Researcher: The target is a glycerophosphodiester phosphodiesterase from Halobacteriales, possibly one domain of it, and the binder is a nanobody.

Target: MDLIAHRGFAGLSPENLPASFETAAETADAIEFDVRPCGTGDPVVFHDAVLDRLTDATGRVDATSPEELRSLSVLGTGTGVPTLDDALDAIPRSVAVEAELKHPDGVLAPETATAPDGGFVDTVVETLAATPHRVTVASFDPDLIAAVADRSRLPTALLTADGSGVDRAAELGCRRLHAPHEWLLAPDSGLIDRARDVGLDVYAWTVRRSETATALADRGVDGCIADWPDVVT

Starting nanobody: QVQLVESGGGLVQAGGSLRLSCTASGRISSSDSMAWFRQAPGKEREFLATVAGAYGGTYYMDSVKGRFTISRDKGKNTVYLQMDSLKPEDTAVYYCTAVVRDLDRELYWGQGTQVTVSS

This is the structural model for those sequences.
């Protein structure tokens, strides 16, 4: 069962930073990080739509220049917000990459959501297609998945909160379905078998205990996204 | 950042009906998925039903299909579980859950509401 380092093992070291990726690469099969547009539309590695939780600054990431983002201190480390290129440069070629794409507006009500920014998706796809790493693009947003699939041959994964995501991921041409471990381990869920029947690999999130990882492996789950390296032995 | 409050639980005779409600507040929208789980004494949590926000539709486990109906009032961020033809084996704590697409890879849980079906 694959071990994916959630934001570079966020339980162990500061999330979404190059130094955390370098450390996570020692034990992980893949490193997951979050990608969103900054004020210029260029891709940066940062989970939240706003700066407030992870930096001393306030405001929206998508309204902040790359120069300002680079000057910040993420979680008091003295390291600024990385670019997508900075993240890729920190990860050895032997370690796979999972890039989770975030909607520019942070996914609010669908009635007010804008269509995916084609310039942001074009830049992400171009960068990820040029890197030597094995790459999968993941999102909760099926429109972002569709935009990536329209522009590239990069493998995609749908993050879902329910069993209805199986058919949607298949329709989108995804390779993987990512689901909560509680759903995959629920008695009589059938989610794993349904995903397999339509040709999807199944990955579980967010795994924090080794007995959870063991139970998932016994059910034939293909991988887990974890905050700690030692959930998988 | 997301709070889920369940209500509508109680004691009911076998064959009876109950309607559970769950109101969501915080950073959640009508495009986010909401679901119901239950946990009977000494058992693992069991997924029951979901209403998907982003791509629509409902999904039910076979154990409750045809007896339970999930629905959503988008204007109030409220999800309902209508439970008909209740059986003693439906006795459990019922939990509302949500996945918020823009937050974390986390399943958010309410506090639960007790349903007891007497024979």
């Amino acid at each position: 069962m694959d071990l994916i380092a959630h934001r570079g093992f966020a339980g162990l070291s500061p999330e979404n930073l190059p130094a955390s990726f370098e450390t996570a690469a020692e034990t992980a099969d893949a490193i997951e990080f979050d990608v969103r547009p900054c004020g210029t539309g260029d891709p940066v590695v940062f989970h939240d739509a706003v700066l407030d939780r992870l930096t001393d600054a306030t405001g929206r990431v998508d309204a902040t220049s790359p120069e300002e983002l680079r000057s910040l201190s993420v979680l008091g480390t003295g390291t600024g917000v990385p670019t997508l290129d900075d993240a890729l440069d920190a990860i050895p070629r032997s370690v796979a990459v999972e890039a989770e794409l975030k909607h520019p507006d942070g996914v609010l009500a669908p009635e007010t959501a804008t269509a995916p920014d084609g310039g942001f998706v074009d830049t992400v796809v171009e960068t990820l297609a040029a890197t030597p790493h094995r790459v999968t693009v993941a999102s909760f947003d099926p429109d972002l998945i569709a935009a990536v699939a329209d522009r590239s041959r990069l493998p995609t994964a749908l993050l879902t909160a329910d069993g209805s995501g199986v058919d949607r991921a298949a329709e989108l041409g995804c390779r993987r379905l990512h689901a909560p471990h509680e759903w995959l381990l629920a008695p009589d869920s059938g989610l794993i078998d349904r995903a397999r029947d339509v040709g999807l690999d199944v990955y579980a999130w967010t795994v924090r205990r080794s007995e959870t990882a063991t139970a998932l492996a016994d059910r034939g789950v293909d991988g887990c996204i974890a905050d700690w390296p030692d959930v998988v032995t | 950042q997301v709070q889920l409050v369940e209500s509508g639980g109680g004691l009911v005779q076998a064959g009876g009906s109950l309607r559970l409600s769950c109101t969501a507040s915080g950073r959640i929208s009508s495009s986010d998925s909401m679901a119901w789980f239950r946990q009977a004494p000494g058992k693992e949590r069991e997924f029951l039903a979901t209403v998907a926000g982003a791509y629509g539709g409902t999904y039910y486990m076979d154990s409750v299909k045809g007896r339970f109906t999930i629905s959503r009032d988008k204007g109030k961020n409220t999800v309902y579980l209508q439970m008909d033809s209740l059986k003693p084996e439906d006795t459990a704590v019922y939990y509302c859950t949500a996945v918020v697409r823009d937050l974390d890879r986390e399943l958010y849980w309410g506090q639960g509401t007790q349903v007891t079906v007497s024979s």

What is the site like?

Modeller: It centres on a pocket where the target's acidic Glu32, Glu98 and Glu100 lie beside Phe140, Leu159 and Trp205. The nanobody's CDR3 loop reaches inside, while CDR2 and the framework cover the target's Asp162 and Trp183. Numbering is sequential along each chain, not by antibody convention. Every structure and binding outcome here is computed rather than measured.

Researcher: Each design builds on the best so far, the reference. What comes of Arg101→Lys/Leu107→Val in CDR3?

Modeller: Arg101 rests on the target's Phe140 and pairs with its Asp141, while Leu107 lies against its Glu182. The design is a poorer predicted binder, so the start remains the reference. No reliable pose emerges to explain why such conservative edits hurt.

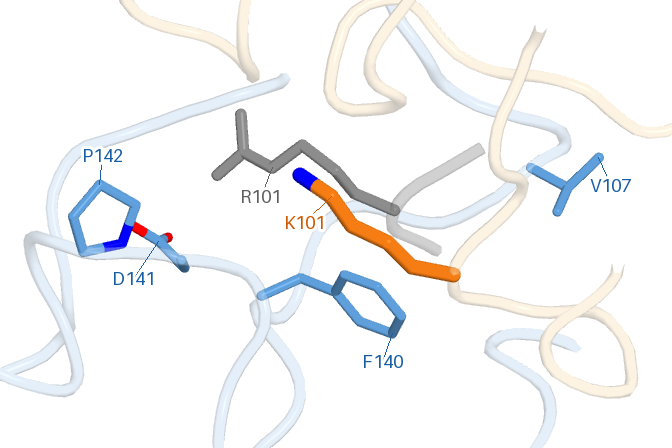
Arg101→Lys near the target's Phe140 and Asp141, with the old side chain gray, the new one orange and target residues blue. Only one of the repeated predictions is pictured each time, with dashes for its possible hydrogen bonds; the discussion ignores those that don't recur across predictions.

Researcher: And Ser31→Gln/Leu107→Val?

Modeller: Ser31, in CDR1, touches the target's Pro110, and Leu107 its Glu182. This too is a poorer predicted binder, with no dependable pose. The shorter valine is common to both designs and so is suspect, but it is never tested alone.

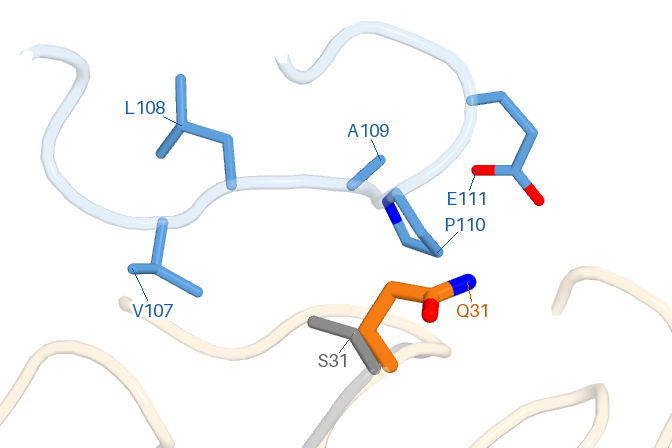
Ser31→Gln, overlaid on the reference pose, near the target's Leu108 and Pro110.

Researcher: What about Ala35→Phe/Asp102→Arg?

Modeller: CDR1's Ala35 has no steady target contact, while CDR3's Asp102 forms a salt bridge with the target's Arg36 and touches its Gly106. The result is a poorer predicted binder whose placement is uncertain. The two arginines may repel, or phenylalanine may crowd the nanobody itself.

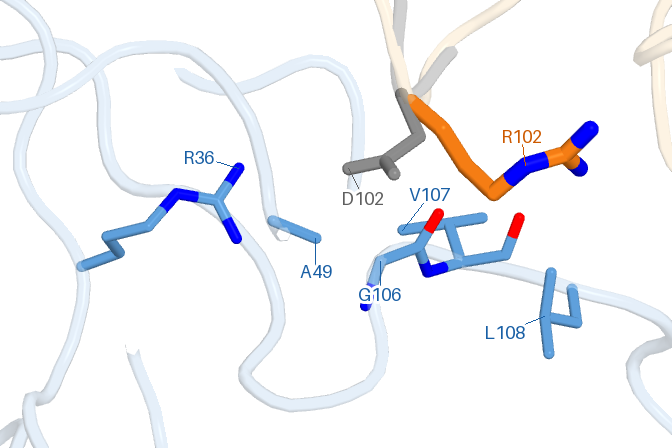
Asp102→Arg, overlaid on the reference pose, near the target's Arg36 and Gly106.

Researcher: How does Asp104→Ser/Leu107→Phe fare in CDR3?

Modeller: Asp104 pairs with the target's Arg7, and Leu107 meets its Glu182. The edits give a poorer predicted binder and are dropped. The new contacts are unclear, but serine cannot keep a salt bridge, and phenylalanine may be too bulky.

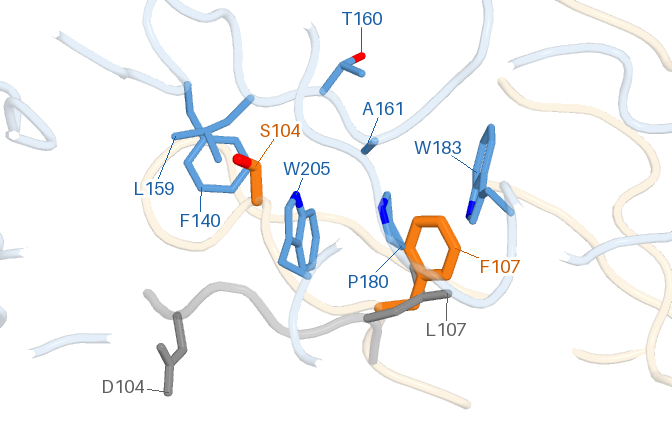
Asp104→Ser/Leu107→Phe, overlaid on the reference pose, with the target's Pro180, Trp183 and Trp205.

Researcher: What about Ala54→Tyr/Tyr55→Asp in CDR2?

Modeller: Ala54 makes no lasting contact, while Tyr55 lies against the target's Pro142 and Arg168. This is a better predicted binder and becomes the reference. Tyr54 hydrogen-bonds to the target's Ser164 and leans on its Arg168, while Asp55 has no steady partner. The ring may be better placed one position earlier, though neither edit can take sole credit.

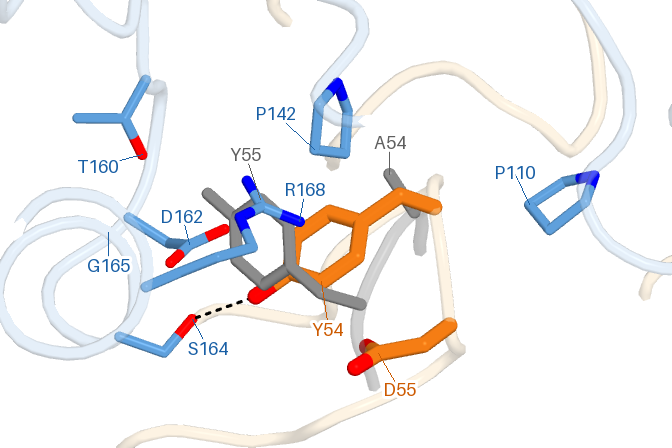
Ala54→Tyr/Tyr55→Asp with the target's Pro142, Ser164 and Arg168.

Researcher: From there, what does Arg101→Leu/Leu103→Asp do?

Modeller: In CDR3, Arg101 rests on the target's Phe140, and Leu103's backbone hydrogen-bonds to the target's His47. The design is a far poorer predicted binder, without a trustworthy pose. Removing a positive charge and adding a negative one may ill suit a loop entering an acidic pocket.

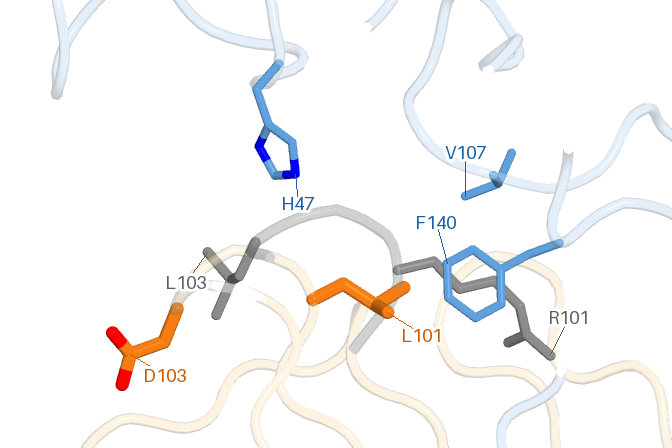
Arg101→Leu/Leu103→Asp with the target's His47, Val107 and Phe140.

Researcher: And Thr50→Val/Tyr54→Glu in CDR2?

Modeller: Thr50 touches the target's Asp162 and Trp183, and Tyr54 its Ser164 and Arg168. A much poorer predicted binder results, and its contacts cannot be assigned. Losing the aromatic ring, or the hydroxyl beside that aspartate, could be responsible.

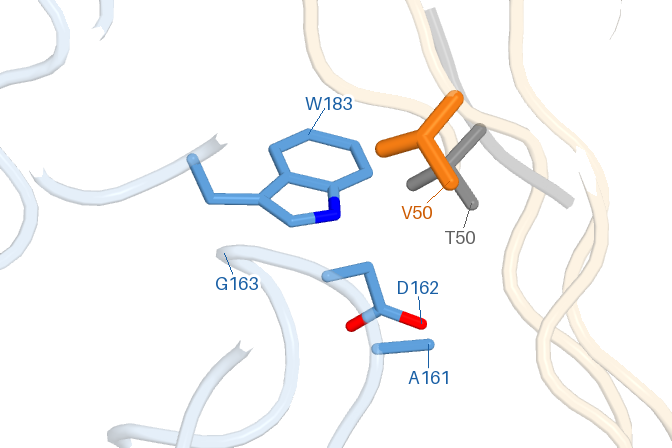
Thr50→Val near the target's Asp162, Gly163 and Trp183.

Researcher: What happens with Asp32→Glu/Arg105→Asn?

Modeller: CDR1's Asp32 only grazes the target's Val107. CDR3's Arg105 fills the target's pocket, forming salt bridges with Glu32, Glu98 and Glu100, lying against Phe140, Leu159, Trp205 and Ile225, and hydrogen-bonding to His178 and, through its backbone, Thr206. This is a far poorer predicted binder with no settled pose. Asparagine is probably too short, and lacks the charge, to satisfy those glutamates.

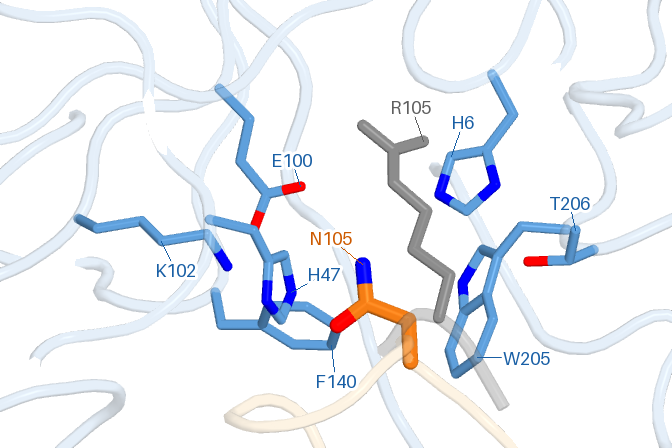
Arg105→Asn among the target's Glu100, Phe140 and Trp205.

Researcher: And Asp32→Tyr/Asp104→Lys?

Modeller: Asp32 brushes the target's Val107, and Asp104 pairs with its Arg7. Again the design is a far poorer predicted binder that cannot be placed reliably. Lysine plausibly turns attraction to that arginine into repulsion, though the tyrosine may contribute.

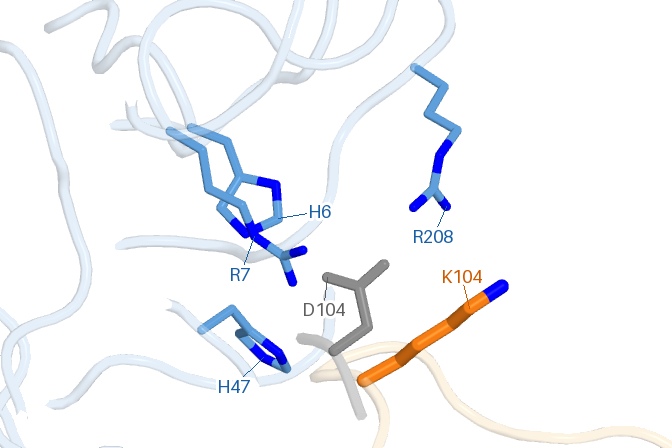
Asp104→Lys near the target's Arg7, His47 and Arg208.

Researcher: How about Tyr59→Gln/Arg105→Leu?

Modeller: CDR2's Tyr59 touches the target's Gly163 and Arg194, hydrogen-bonding to the latter, and Arg105 occupies the pocket. The pair makes a poorer predicted binder. Gln59 keeps only the glycine contact, and the binder's Tyr54 stops leaning on the target's Arg168. Leu105 nestles against the target's His6, Phe140, Trp205 and Ile225 and retains the backbone bond, but the salt bridges vanish. Hydrophobic contact seems an incomplete substitute for charge.

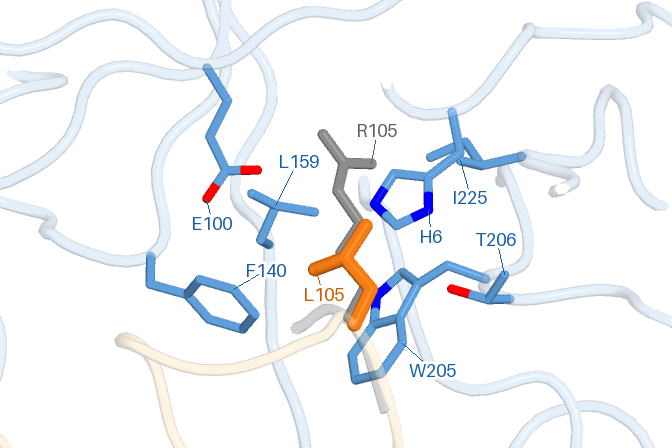
Arg105→Leu among the target's His6, Phe140, Trp205 and Ile225.

Researcher: What of Val99→Lys/Arg105→Tyr?

Modeller: CDR3's Val99 sits against the target's Phe140, Ala161 and Trp205, and Arg105 holds the pocket glutamates. Here we have a much poorer predicted binder, with no clear pose. Lysine would bring charge into a nonpolar patch, while tyrosine would remove it from an acidic one.

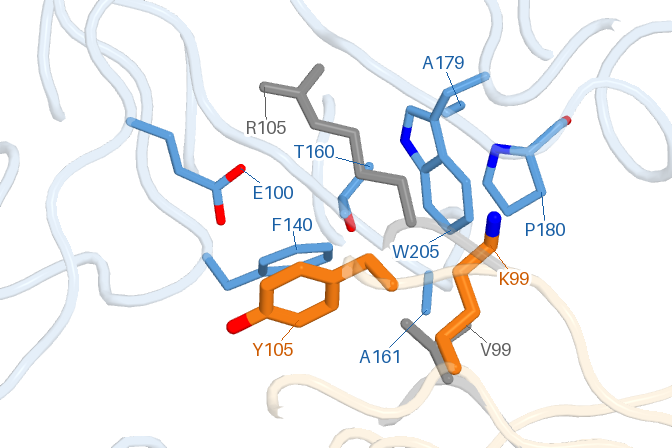
Val99→Lys/Arg105→Tyr, overlaid on the reference pose, with the target's Glu100, Phe140 and Trp205.

Researcher: And Tyr54→Gln/Val99→Met?

Modeller: Tyr54 engages the target's Ser164 and Arg168, and Val99 that nonpolar patch. The design is a far poorer predicted binder, its geometry unresolved. Glutamine may miss the ring's broad contact, or the patch may have little room for anything longer than valine.

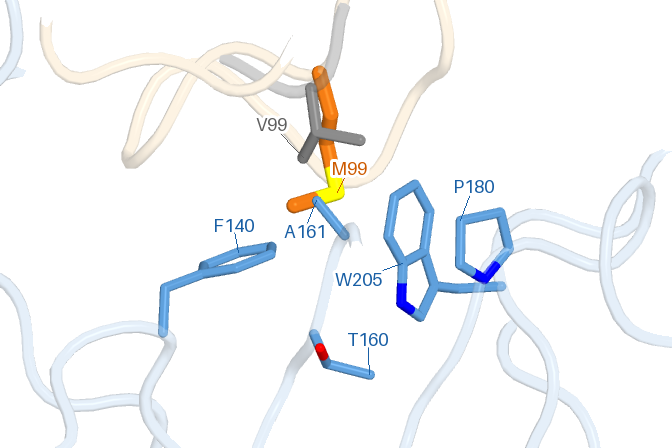
Val99→Met near the target's Phe140, Ala161 and Trp205.

Researcher: What does Thr50→Ser/Asp102→Glu do?

Modeller: Thr50 touches the target's Asp162 and Trp183. In this reference, Asp102 only skims the target around Arg36 and Gly106. The design is a far better predicted binder and is the new reference. Ser50 stays against the target's Asp162 and hydrogen-bonds to its Gly163 backbone. Glu102 forms a salt bridge with the target's Arg36 and contacts its Gly106 and Val107. Glutamate's longer reach and serine's smaller bulk may both help.

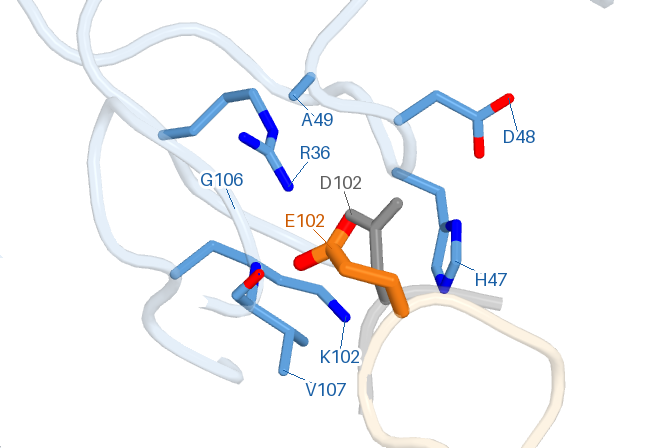
Asp102→Glu near the target's Arg36, Gly106 and Val107.

Researcher: Then what about Ser50→Thr/Arg101→Val?

Modeller: Ser50 has the contacts just described, and Arg101 now lies against the target's Val107 and Phe140. This yields a far poorer predicted binder, lacking a credible pose. The restored methyl may disturb the hydrogen bond, and valine may be too short to replace arginine.

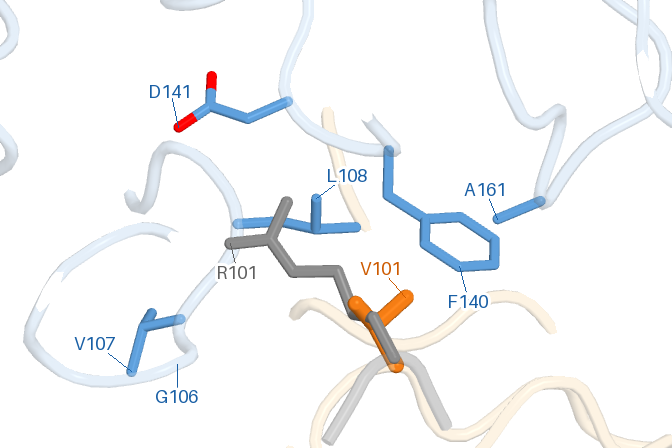
Arg101→Val near the target's Val107, Phe140 and Asp141.

Researcher: And Leu103→Phe/Arg105→Thr?

Modeller: Leu103's backbone bonds to the target's His47, and Arg105 pairs with its glutamates. The outcome is a much poorer predicted binder. Phe103 hardly reaches that histidine, while Thr105 touches the target's His6 and makes a backbone hydrogen bond to its Arg208. The binder's Asp104 gains a salt bridge with the target's Lys102 but nears its like-charged Asp34 and Glu100. The binder's Asp55 and Glu102 lose their respective salt bridges to the target's Arg168 and Arg36. Losing the anchoring arginine may unsettle the wider interface.

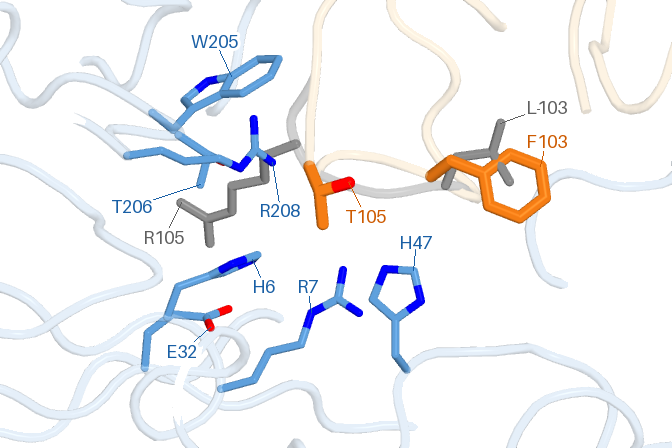
Leu103→Phe/Arg105→Thr with the target's His6, His47 and Arg208.

Researcher: How does Tyr54→His/Arg101→Thr fare?

Modeller: Tyr54 now rests on the target's Pro142 and Arg168, hydrogen-bonding to the latter, and Arg101 on its Val107 and Phe140. It is a poorer predicted binder, so the reference stands. His54 keeps only the proline and Thr101 only the phenylalanine, suggesting that the smaller side chains cover too little surface.

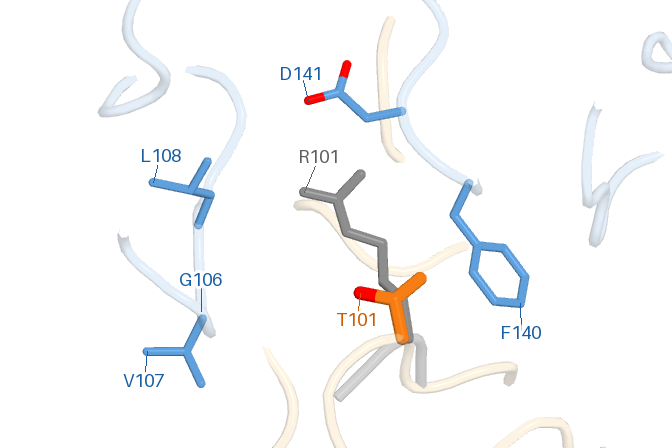
Arg101→Thr near the target's Val107 and Phe140.

Researcher: And Ser31→Gln/Ala52→Ser?

Modeller: Ser31 grazes the target's Val107 and Pro110, and CDR2's Ala52 touches its Asp162. This is a better predicted binder, and both edits are kept. Gln31 has no steady contact, but Ser52 hydrogen-bonds to that aspartate, as the binder's Ser33 now does too. The binder's Tyr54 also gains packing and a hydrogen bond with the target's Asp143. The new hydroxyl is the likelier cause, although it is not isolated.

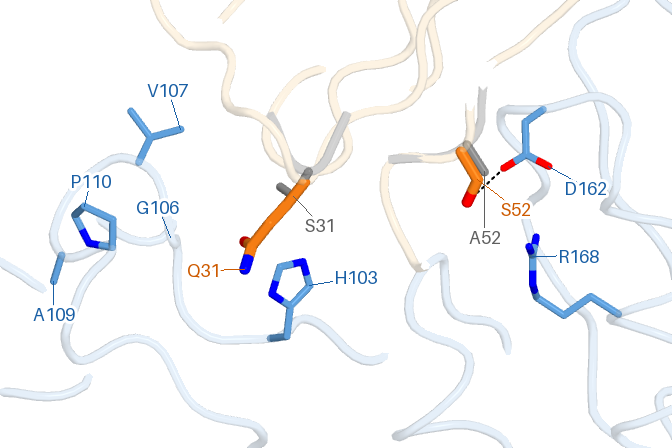
Ser31→Gln/Ala52→Ser with the target's Val107, Pro110 and Asp162.

Researcher: Which design is best overall?

Modeller: That one, carrying Ser31→Gln/Thr50→Ser/Ala52→Ser/Ala54→Tyr/Tyr55→Asp/Asp102→Glu. It is a far better predicted binder than the start, with a confidently modelled interface.

Final nanobody: QVQLVESGGGLVQAGGSLRLSCTASGRISSQDSMAWFRQAPGKEREFLASVSGYDGGTYYMDSVKGRFTISRDKGKNTVYLQMDSLKPEDTAVYYCTAVVRELDRELYWGQGTQVTVSS

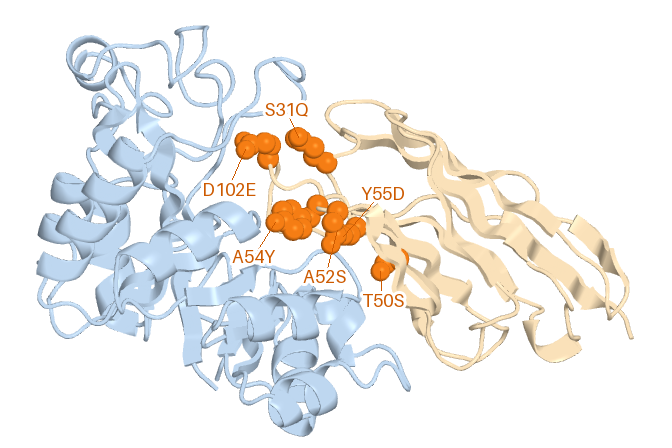
The final complex, with the target pale blue, the binder pale orange and side chains that differ from the start as orange spheres.

Researcher: So what does this target want from a binder?

Modeller: In CDR3, the predictions favor Arg105 in the acidic pocket, compact Val99 on the nonpolar patch and long Arg101 against the target's Phe140. Around them, the binder's acidic Glu102, Asp104 and Glu106 meet the target's Arg36, Arg7 and Arg208, respectively.

They also favor small hydroxyl side chains at binder positions 33, 50 and 52, around the target's Asp162 and Gly163, with the binder's Tyr54 and Asp55 beside the target's Arg168 and its own Tyr59 against the target's Arg194. Framework Phe37 and Phe47 cover the target's Trp183, though they, like binder positions 33 and 106, are never varied.

The predictions disfavor replacing the binder's Arg101, Arg105 or Tyr54, lengthening its Val99, resizing its Leu107, or facing the target's arginines with positive charges. Since all edits come in pairs, each preference for a single position remains an inference.